# Nanobody mutations around a helical lysine of a phage integrase domain

A lysine on a helix marked the site, offering a positive tip for charge pairing and a hydrocarbon stem for nonpolar contact. It belonged to the target, a phage integrase central domain-containing protein from Cupriavidus. All structures and binding changes here were computed, and none was confirmed by measurement.

Target: MYQKDQDRIFKMVADEYLAEKEGQWTVKSAKHNRQLLHDHLYPAIGHRIMLSLSETDYQAILDRLCDNGMYETARKLRTRIHHVVAFAVEKGYASPSDLPFSPQRPLRA

Starting nanobody: QVQLQESGGGLVQPGGSLRLSCAASGSTSTFDFMGWYRQPPGKQREWVATIWSDGDIFYADSVKGRFAISRDNAKNTVYLQMNDLKPEDTAVYYCNALLNLRFSWGQGTQVTVSS

The two are predicted to dock like this:
């Protein structure tokens, strides 16, 4: 059974993404991006199998930040989430149809 | 090949404490993570806490501040200290571990919180 791509845990993929990208960022930006995921994603979904997550799951996290007045944090996190899943697609862990917040996806919520 | 064995469950009154242990055998490798899940009566299994090989620790909101996960790498054992127990904490508690993209699960240990 092929469980590698289906059983990949969100935090493991996101940590791999951060490790591959942090050399392209300033030290400050790399620290900020890592902290952003650690503080706002990993407590809620870090333990989840990545392919079990839906756009609704990601949106609920963003909504909570907005409810707390953290609009800029939510905006930055939305971008990071998209890039983490895009990284997963490039690695073959996910398909392009799994990309959240894409204009090509129906968003009738 | 990896085998997980939980212990430390039992019957306790509300407000009491229990400490669960989960010993791993069949591997000397460091697990990517070890964690605790629970299955309340008639409900789906739910995540409780995770401790990662990089040292990160996360808790479900329902247990944060009352439960503490820890690990003894020398013994390949993970612990769950459960304080201020409530009737809704009643469940079969399962340990799991992730190694080489494979999950291993324990058999579960019953925790019952009842007055």
């Amino acid at each position: 059974m092929y469980q590698k791509d289906q059983d990949r845990i969100f935090k493991m993929v996101a940590d791999e993404y951060l490790a591959e990208k942090e050399g392209q960022w300033t030290v400050k930006s790399a620290k900020h991006n890592r902290q952003l995921l650690h503080d706002h994603l990993y407590p809620a979904i870090g333990h989840r199998i990545m392919l079990s997550l839906s756009e609704t799951d990601y949106q609920a996290i963003l909504d909570r930040l907005c409810d707390n007045g953290m609009y800029e944090t939510a905006r930055k996190l939305r971008t990071r989430i998209h890039h983490v899943v895009a990284f997963a697609v490039e690695k073959g862990y996910a398909s392009p149809s799994d990309l959240p917040f894409s204009p090509q996806r129906p968003l009738r919520a | 090949q990896v085998q997980l064995q939980e212990s430390g469950g039992g019957l306790v009154q509300p407000g009491g404490s229990l400490r669960l242990s989960c010993a791993a055998s069949g591997s000397t490798s460091t697990f990517d993570f070890m964690g605790w899940y629970r299955q309340p009566p008639g409900k789906q299994r739910e995540w409780v806490a995770t401790i990662w090989s990089d040292g990160d620790i996360f808790y479900a909101d329902s247990v944060k501040g009352r439960f503490a996960i820890s690990r003894d790498n020398a013994k390949n054992t993970v612990y769950l200290q459960m304080n201020d127990l409530k009737p809704e904490d009643t469940a079969v508690y399962y340990c799991n571990a992730l190694l080489n993209l494979r999950f291993s699960w324990g058999q579960g240990t019953q925790v019952t919180v009842s007055s």

Numbering runs sequentially along each chain, not by an antibody scheme. The lysine, target K11, began in contact with W52, D54, D56 and F58 of the binder's CDR2. Each step made one mutation in the template, meaning the best design so far.

## CDR2 and CDR3 along the target's helices and loops

Step 1. F58H, in CDR2, likely disfavored complex formation strongly. The phenylalanine had rested against target K11, H38, Y42 and P43, and the histidine variant could not be placed reliably. A smaller, more polar ring may suit this largely nonpolar patch poorly.

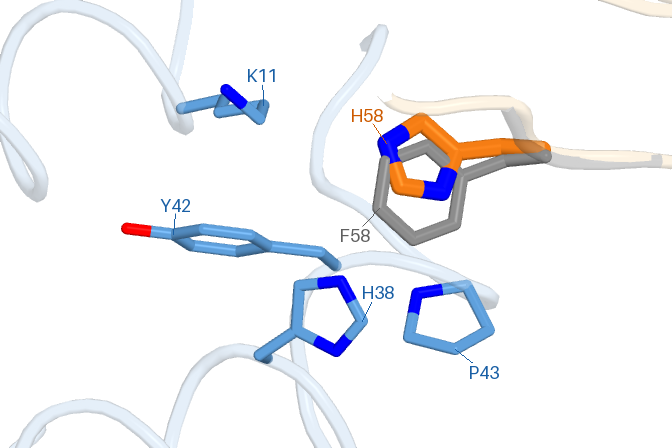
F58H overlaid on the template's pose near target K11, H38, Y42 and P43, with the old side chain gray, the new one orange and target residues blue. Here and below, any dashes link polar atoms that lie close in one sampled model; the discussion ignores those that don't recur across predictions.

Step 2. For the binder carrying T50S, in CDR2, predicted association was heavily disfavored relative to the template. The threonine had only grazed target H47, yet serine left the binding geometry uncertain. So faint a contact hardly explained this, though the lost methyl may have supported neighboring binder side chains.

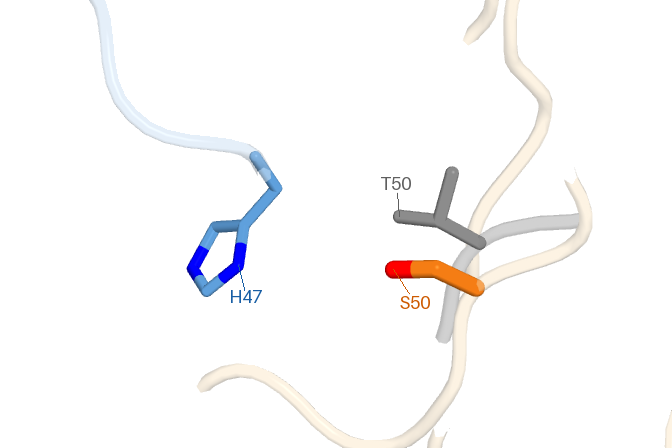
T50S beside target H47.

Step 3. The L98V variant, changed in CDR3, was predicted to bind about as well as the template. Leucine had reached target M12, whereas the shorter valine kept no steady contact, and binder W52 picked up target G46. Either the M12 contact mattered little or the new one offset its loss. The template kept L98.

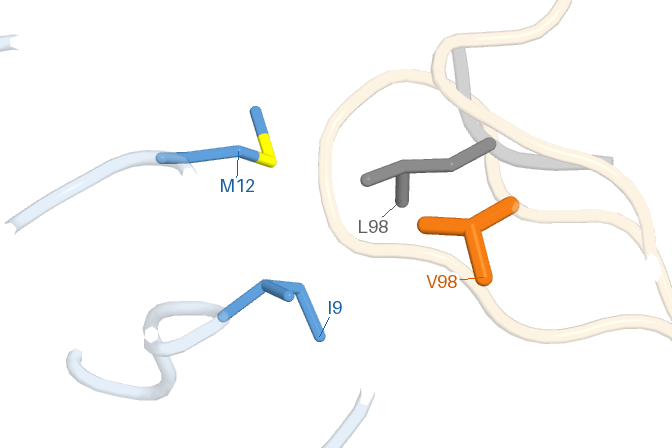
L98V near target I9 and M12.

Step 4. The binder with F58A, in CDR2, was predicted to underperform the template by a wide margin. Alanine removed the ring that had spanned target K11, H38, Y42 and P43, and no dependable pose emerged. A methyl group probably covered too little of this surface.

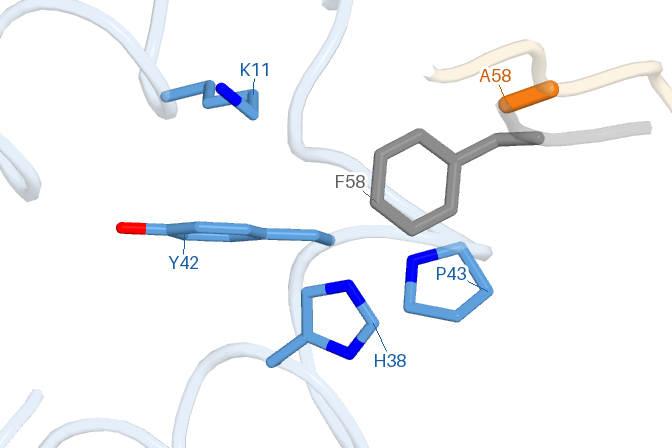
F58A facing target K11, H38, Y42 and P43.

Step 5. D56T, in CDR2, was a probable severe impairment in the model. The aspartate had lain against target K11, formed a salt bridge with it and hydrogen-bonded to target H38. The threonine variant had no trustworthy placement, perhaps because a neutral, branched side chain could not serve both partners.

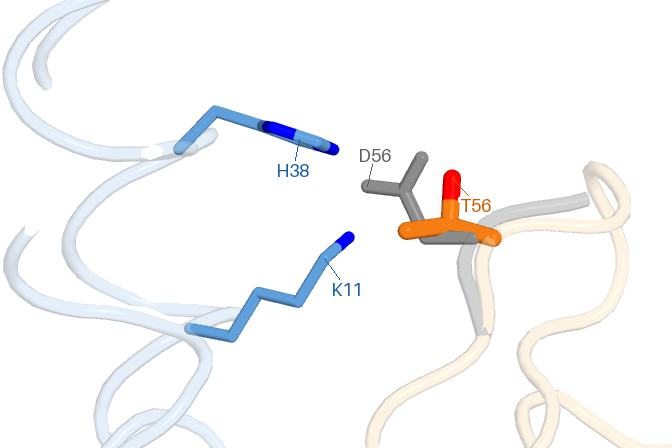
D56T overlaid on the template's pose near target K11 and H38.

Step 6. L101V, in CDR3, was predicted to be a major setback. The leucine had only brushed target K4, D7, R8 and M12, but with valine the complex was poorly defined. Those light contacts left the size of the loss unexplained, although branching next to the backbone might have disturbed the loop.

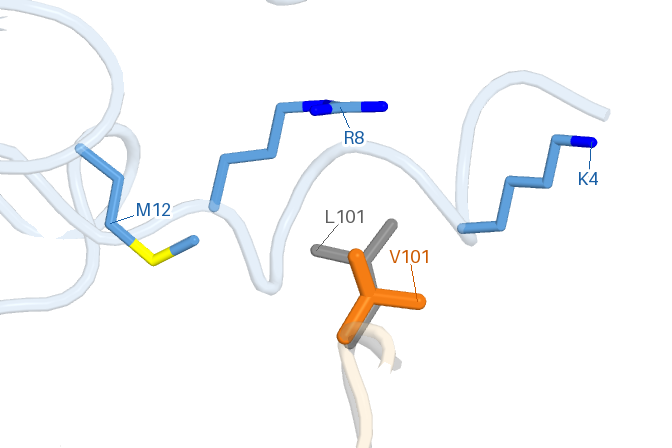
L101V near target K4, R8 and M12.

Step 7. W52P, in CDR2, was expected to disfavor complex formation sharply. The tryptophan had covered target I9, K11 and M12, and proline gave no credible binding mode. Proline removes the aromatic face and constrains the backbone, and either could have been responsible.

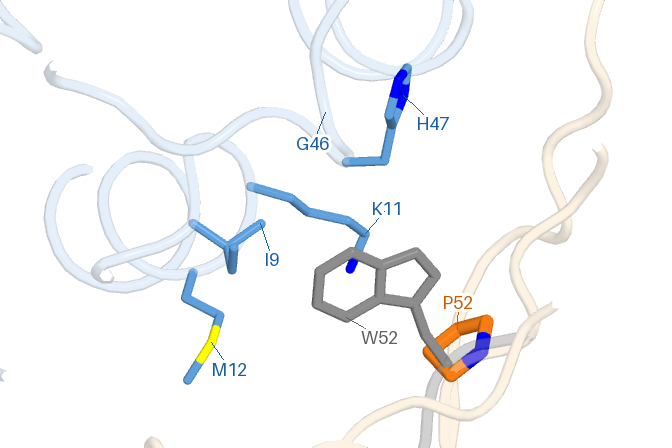
W52P overlaid on the template's pose near target I9, K11, M12, G46 and H47.

Step 8. With R102L, in CDR3, computed association was disfavored relative to the template. The arginine had made no lasting target contact, and the leucine variant's position on the target was uncertain. The contacts offered no explanation, and the starting design remained the template.

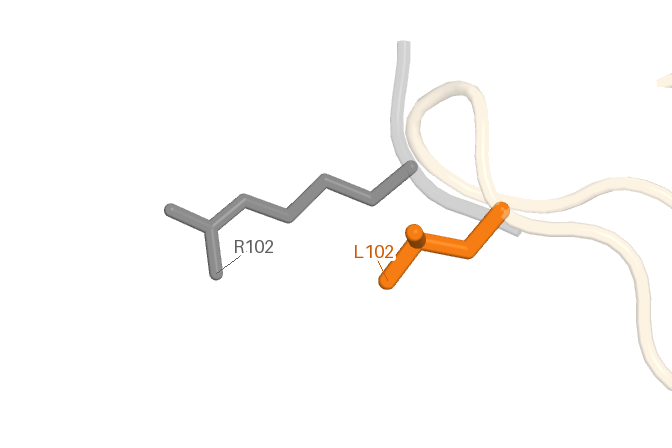
R102L, with no target residue close enough to be drawn.

## The CDR2 side chains around K11

Step 9. The W52F variant was predicted to bind tighter than the template. Phenylalanine kept the tryptophan's contacts with target I9 and K11 but gave up M12. The more compact ring may have fitted better between the isoleucine and the lysine stem. This variant became the template.

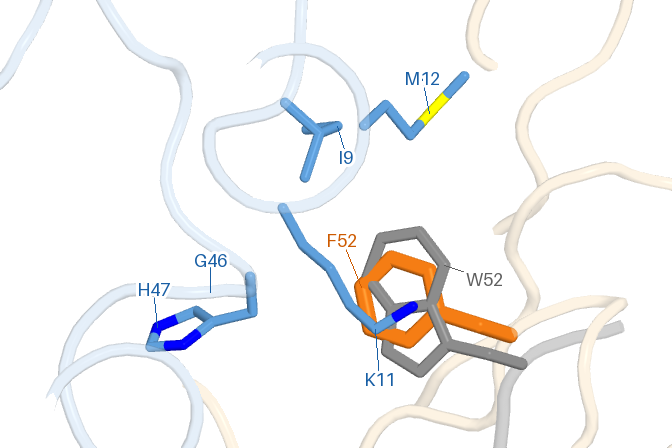
W52F among target I9, K11, M12, G46 and H47.

Step 10. The binder with D56N underperformed the new template in the prediction. Asparagine still lay against target K11 and hydrogen-bonded to H38, but the salt bridge was gone. Since the two side chains are nearly alike in shape, this pointed to a role for the negative charge.

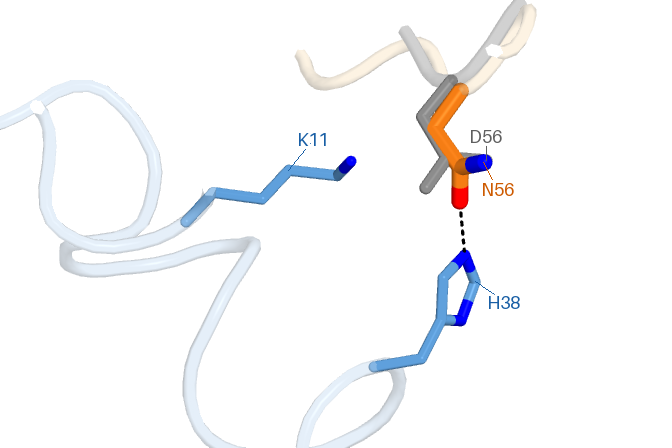
D56N beside target K11 and H38.

Step 11. D56T, now alongside F52, was a probable large impairment by computation. The aspartate's links to target K11 and H38 again gave way to an unresolved pose. Threonine fared worse than asparagine, suggesting that shape and hydrogen-bond reach mattered as well as charge.

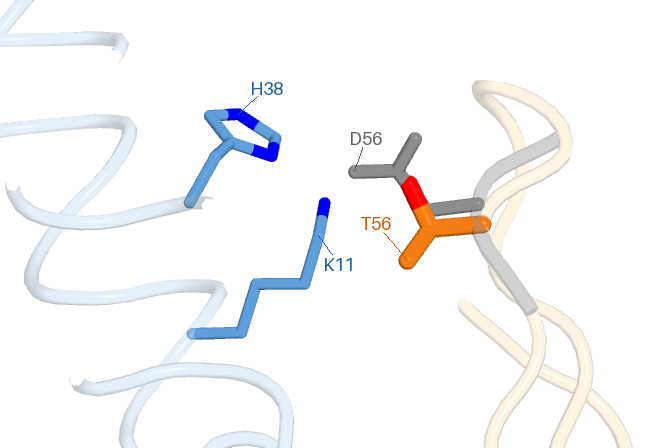
D56T in the F52 background, near target K11 and H38.

Step 12. F52L was likely a serious setback for predicted binding. The ring had sat against target I9 and K11, and the leucine variant could not be positioned with confidence. Leucine is also hydrophobic, so this position seemed to need a flat aromatic face in particular.

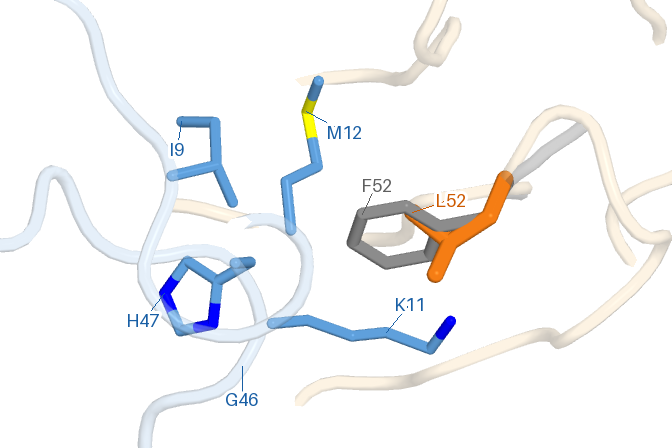
F52L overlaid on the template's pose near target I9, K11, M12, G46 and H47.

Step 13. F58Y was predicted to disfavor complex formation greatly. In this template the phenylalanine touched target K11, Y42 and P43, and adding a hydroxyl left no reliable pose. Taken with histidine and alanine, this suggested a snug site with little tolerance for altered size or polarity.

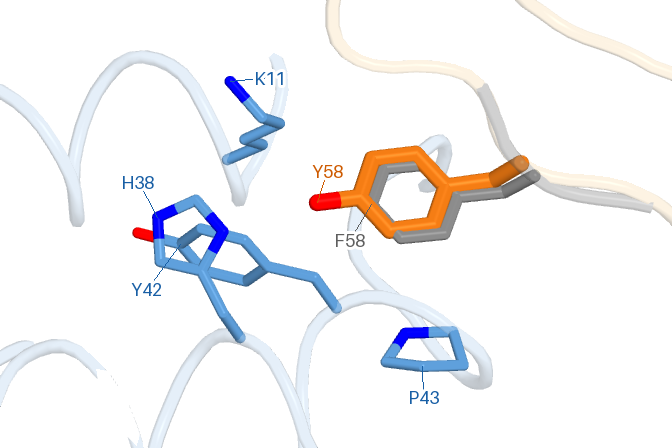
F58Y facing target K11, H38, Y42 and P43.

Step 14. For the binder carrying D56Y, modelled association fell far below the template's. Tyrosine replaced the carboxylate that had engaged target K11 and H38, and no convincing arrangement was found. Like the other replacements it lacked the charge, and its bulk may have added crowding. The template kept D56.

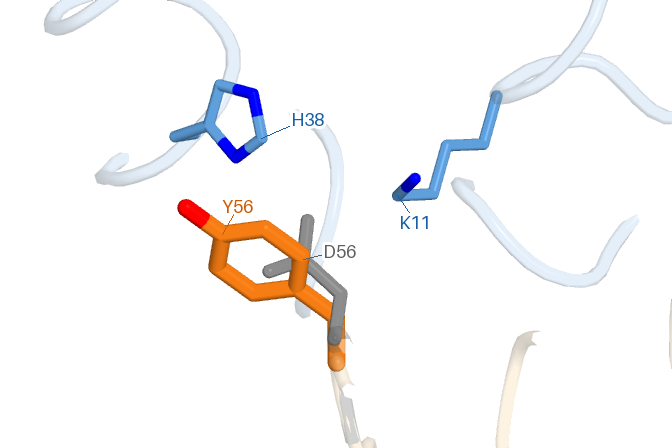
D56Y beside target K11 and H38.

## CDR1 beside I9 and H47

Step 15. The F33D variant, changed in CDR1, was expected to bind far more weakly than the template. The phenylalanine had leaned on target I9 and H47, while aspartate left the pose in doubt. Burying a charge against the isoleucine would probably be costly.

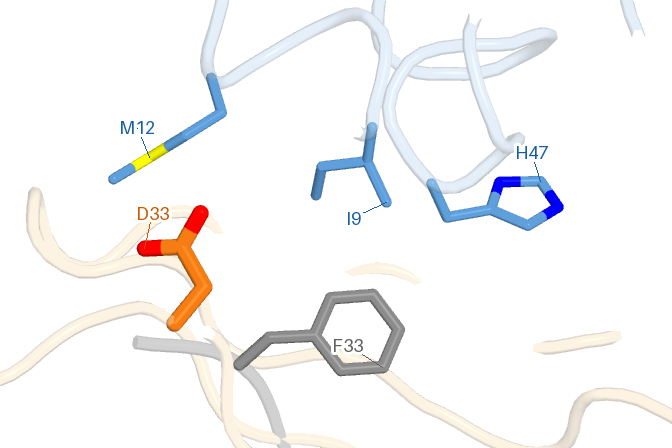
F33D near target I9, M12 and H47.

Step 16. The binder with F33Y was predicted to outbind the template. Tyrosine met target I9 and H47 just as phenylalanine had, so the contacts did not account for the gain. It joined F52 in the template.

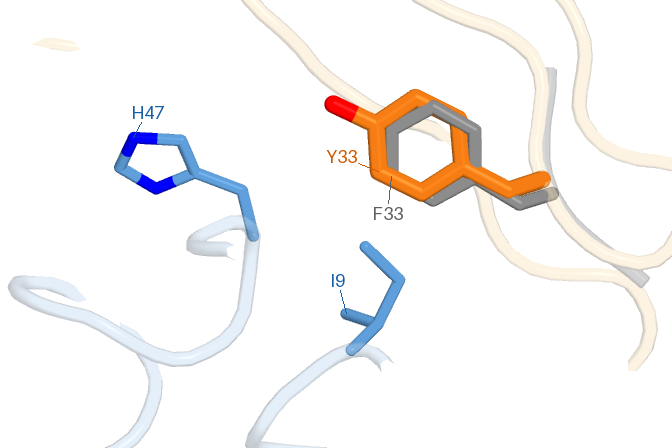
F33Y beside target I9 and H47.

Step 17. Y33L was a probable improvement in computed binding. Leucine stayed against target I9 and let go of H47, while binder L101 gained contact with target Q6. Position 33 therefore seemed to need nonpolar surface against I9 more than a ring, and the smaller side chain may have let CDR3 settle differently. L33 was kept.

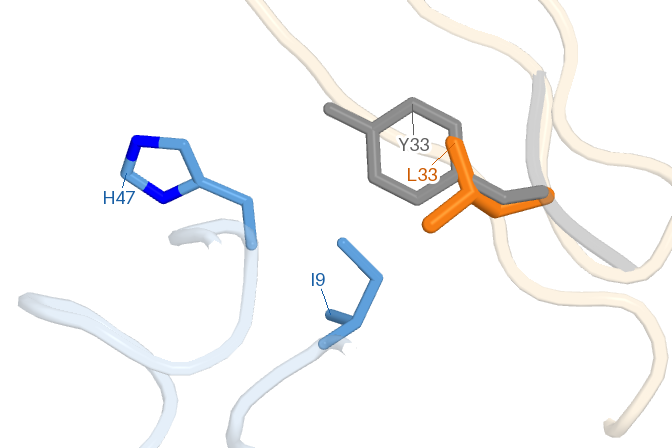
Y33L beside target I9 and H47.

## The assembled interface

The best design overall carried F33L and W52F. It was predicted to bind far better than the start, with a confidently modelled interface.

Final nanobody: QVQLQESGGGLVQPGGSLRLSCAASGSTSTFDLMGWYRQPPGKQREWVATIFSDGDIFYADSVKGRFAISRDNAKNTVYLQMNDLKPEDTAVYYCNALLNLRFSWGQGTQVTVSS

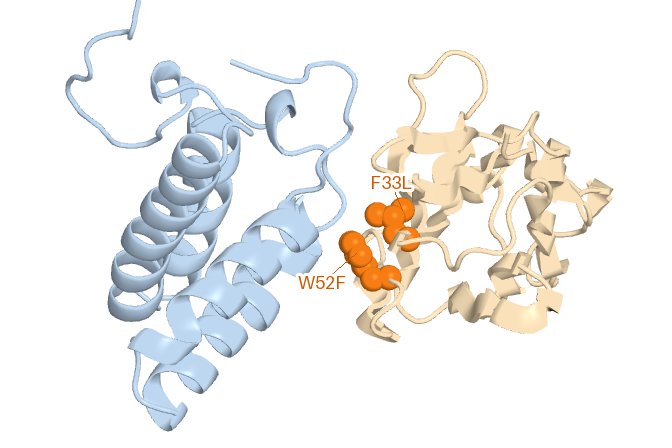
The whole final complex, with the target pale blue, the binder pale orange and the side chains that differ from the start as orange spheres.

## What the predictions favor against this target

The predictions favored surrounding target K11 with both acids and aromatic rings. Binder D54 and D56 formed salt bridges to it, and D56 also hydrogen-bonded to target H38. Aspartate beat every alternative tried at 56, whereas D54, which sat near the like-charged target D15, went untested. Phenylalanine was preferred at 52, against target I9 and K11, and at 58, against K11, Y42 and P43.

Target I9 was the nonpolar hub, met in the final model by binder L33, F52, L98 and F103. Leucine did best at 33, ahead of both aromatics, and 98 tolerated valine in the starting design. CDR3 also followed the target's Q6 to R8 stretch, with L101 and F103 making backbone hydrogen bonds to D7. At the margins, binder W47 and T50 met target H47, and binder D32 met M12.

The models argued against neutralizing 56, losing the aromatic ring at 52, changing the size or polarity of F58, or putting an acid at 33. They also favored keeping T50, L101 and R102, where faint or absent starting contacts did not make a residue safe to replace.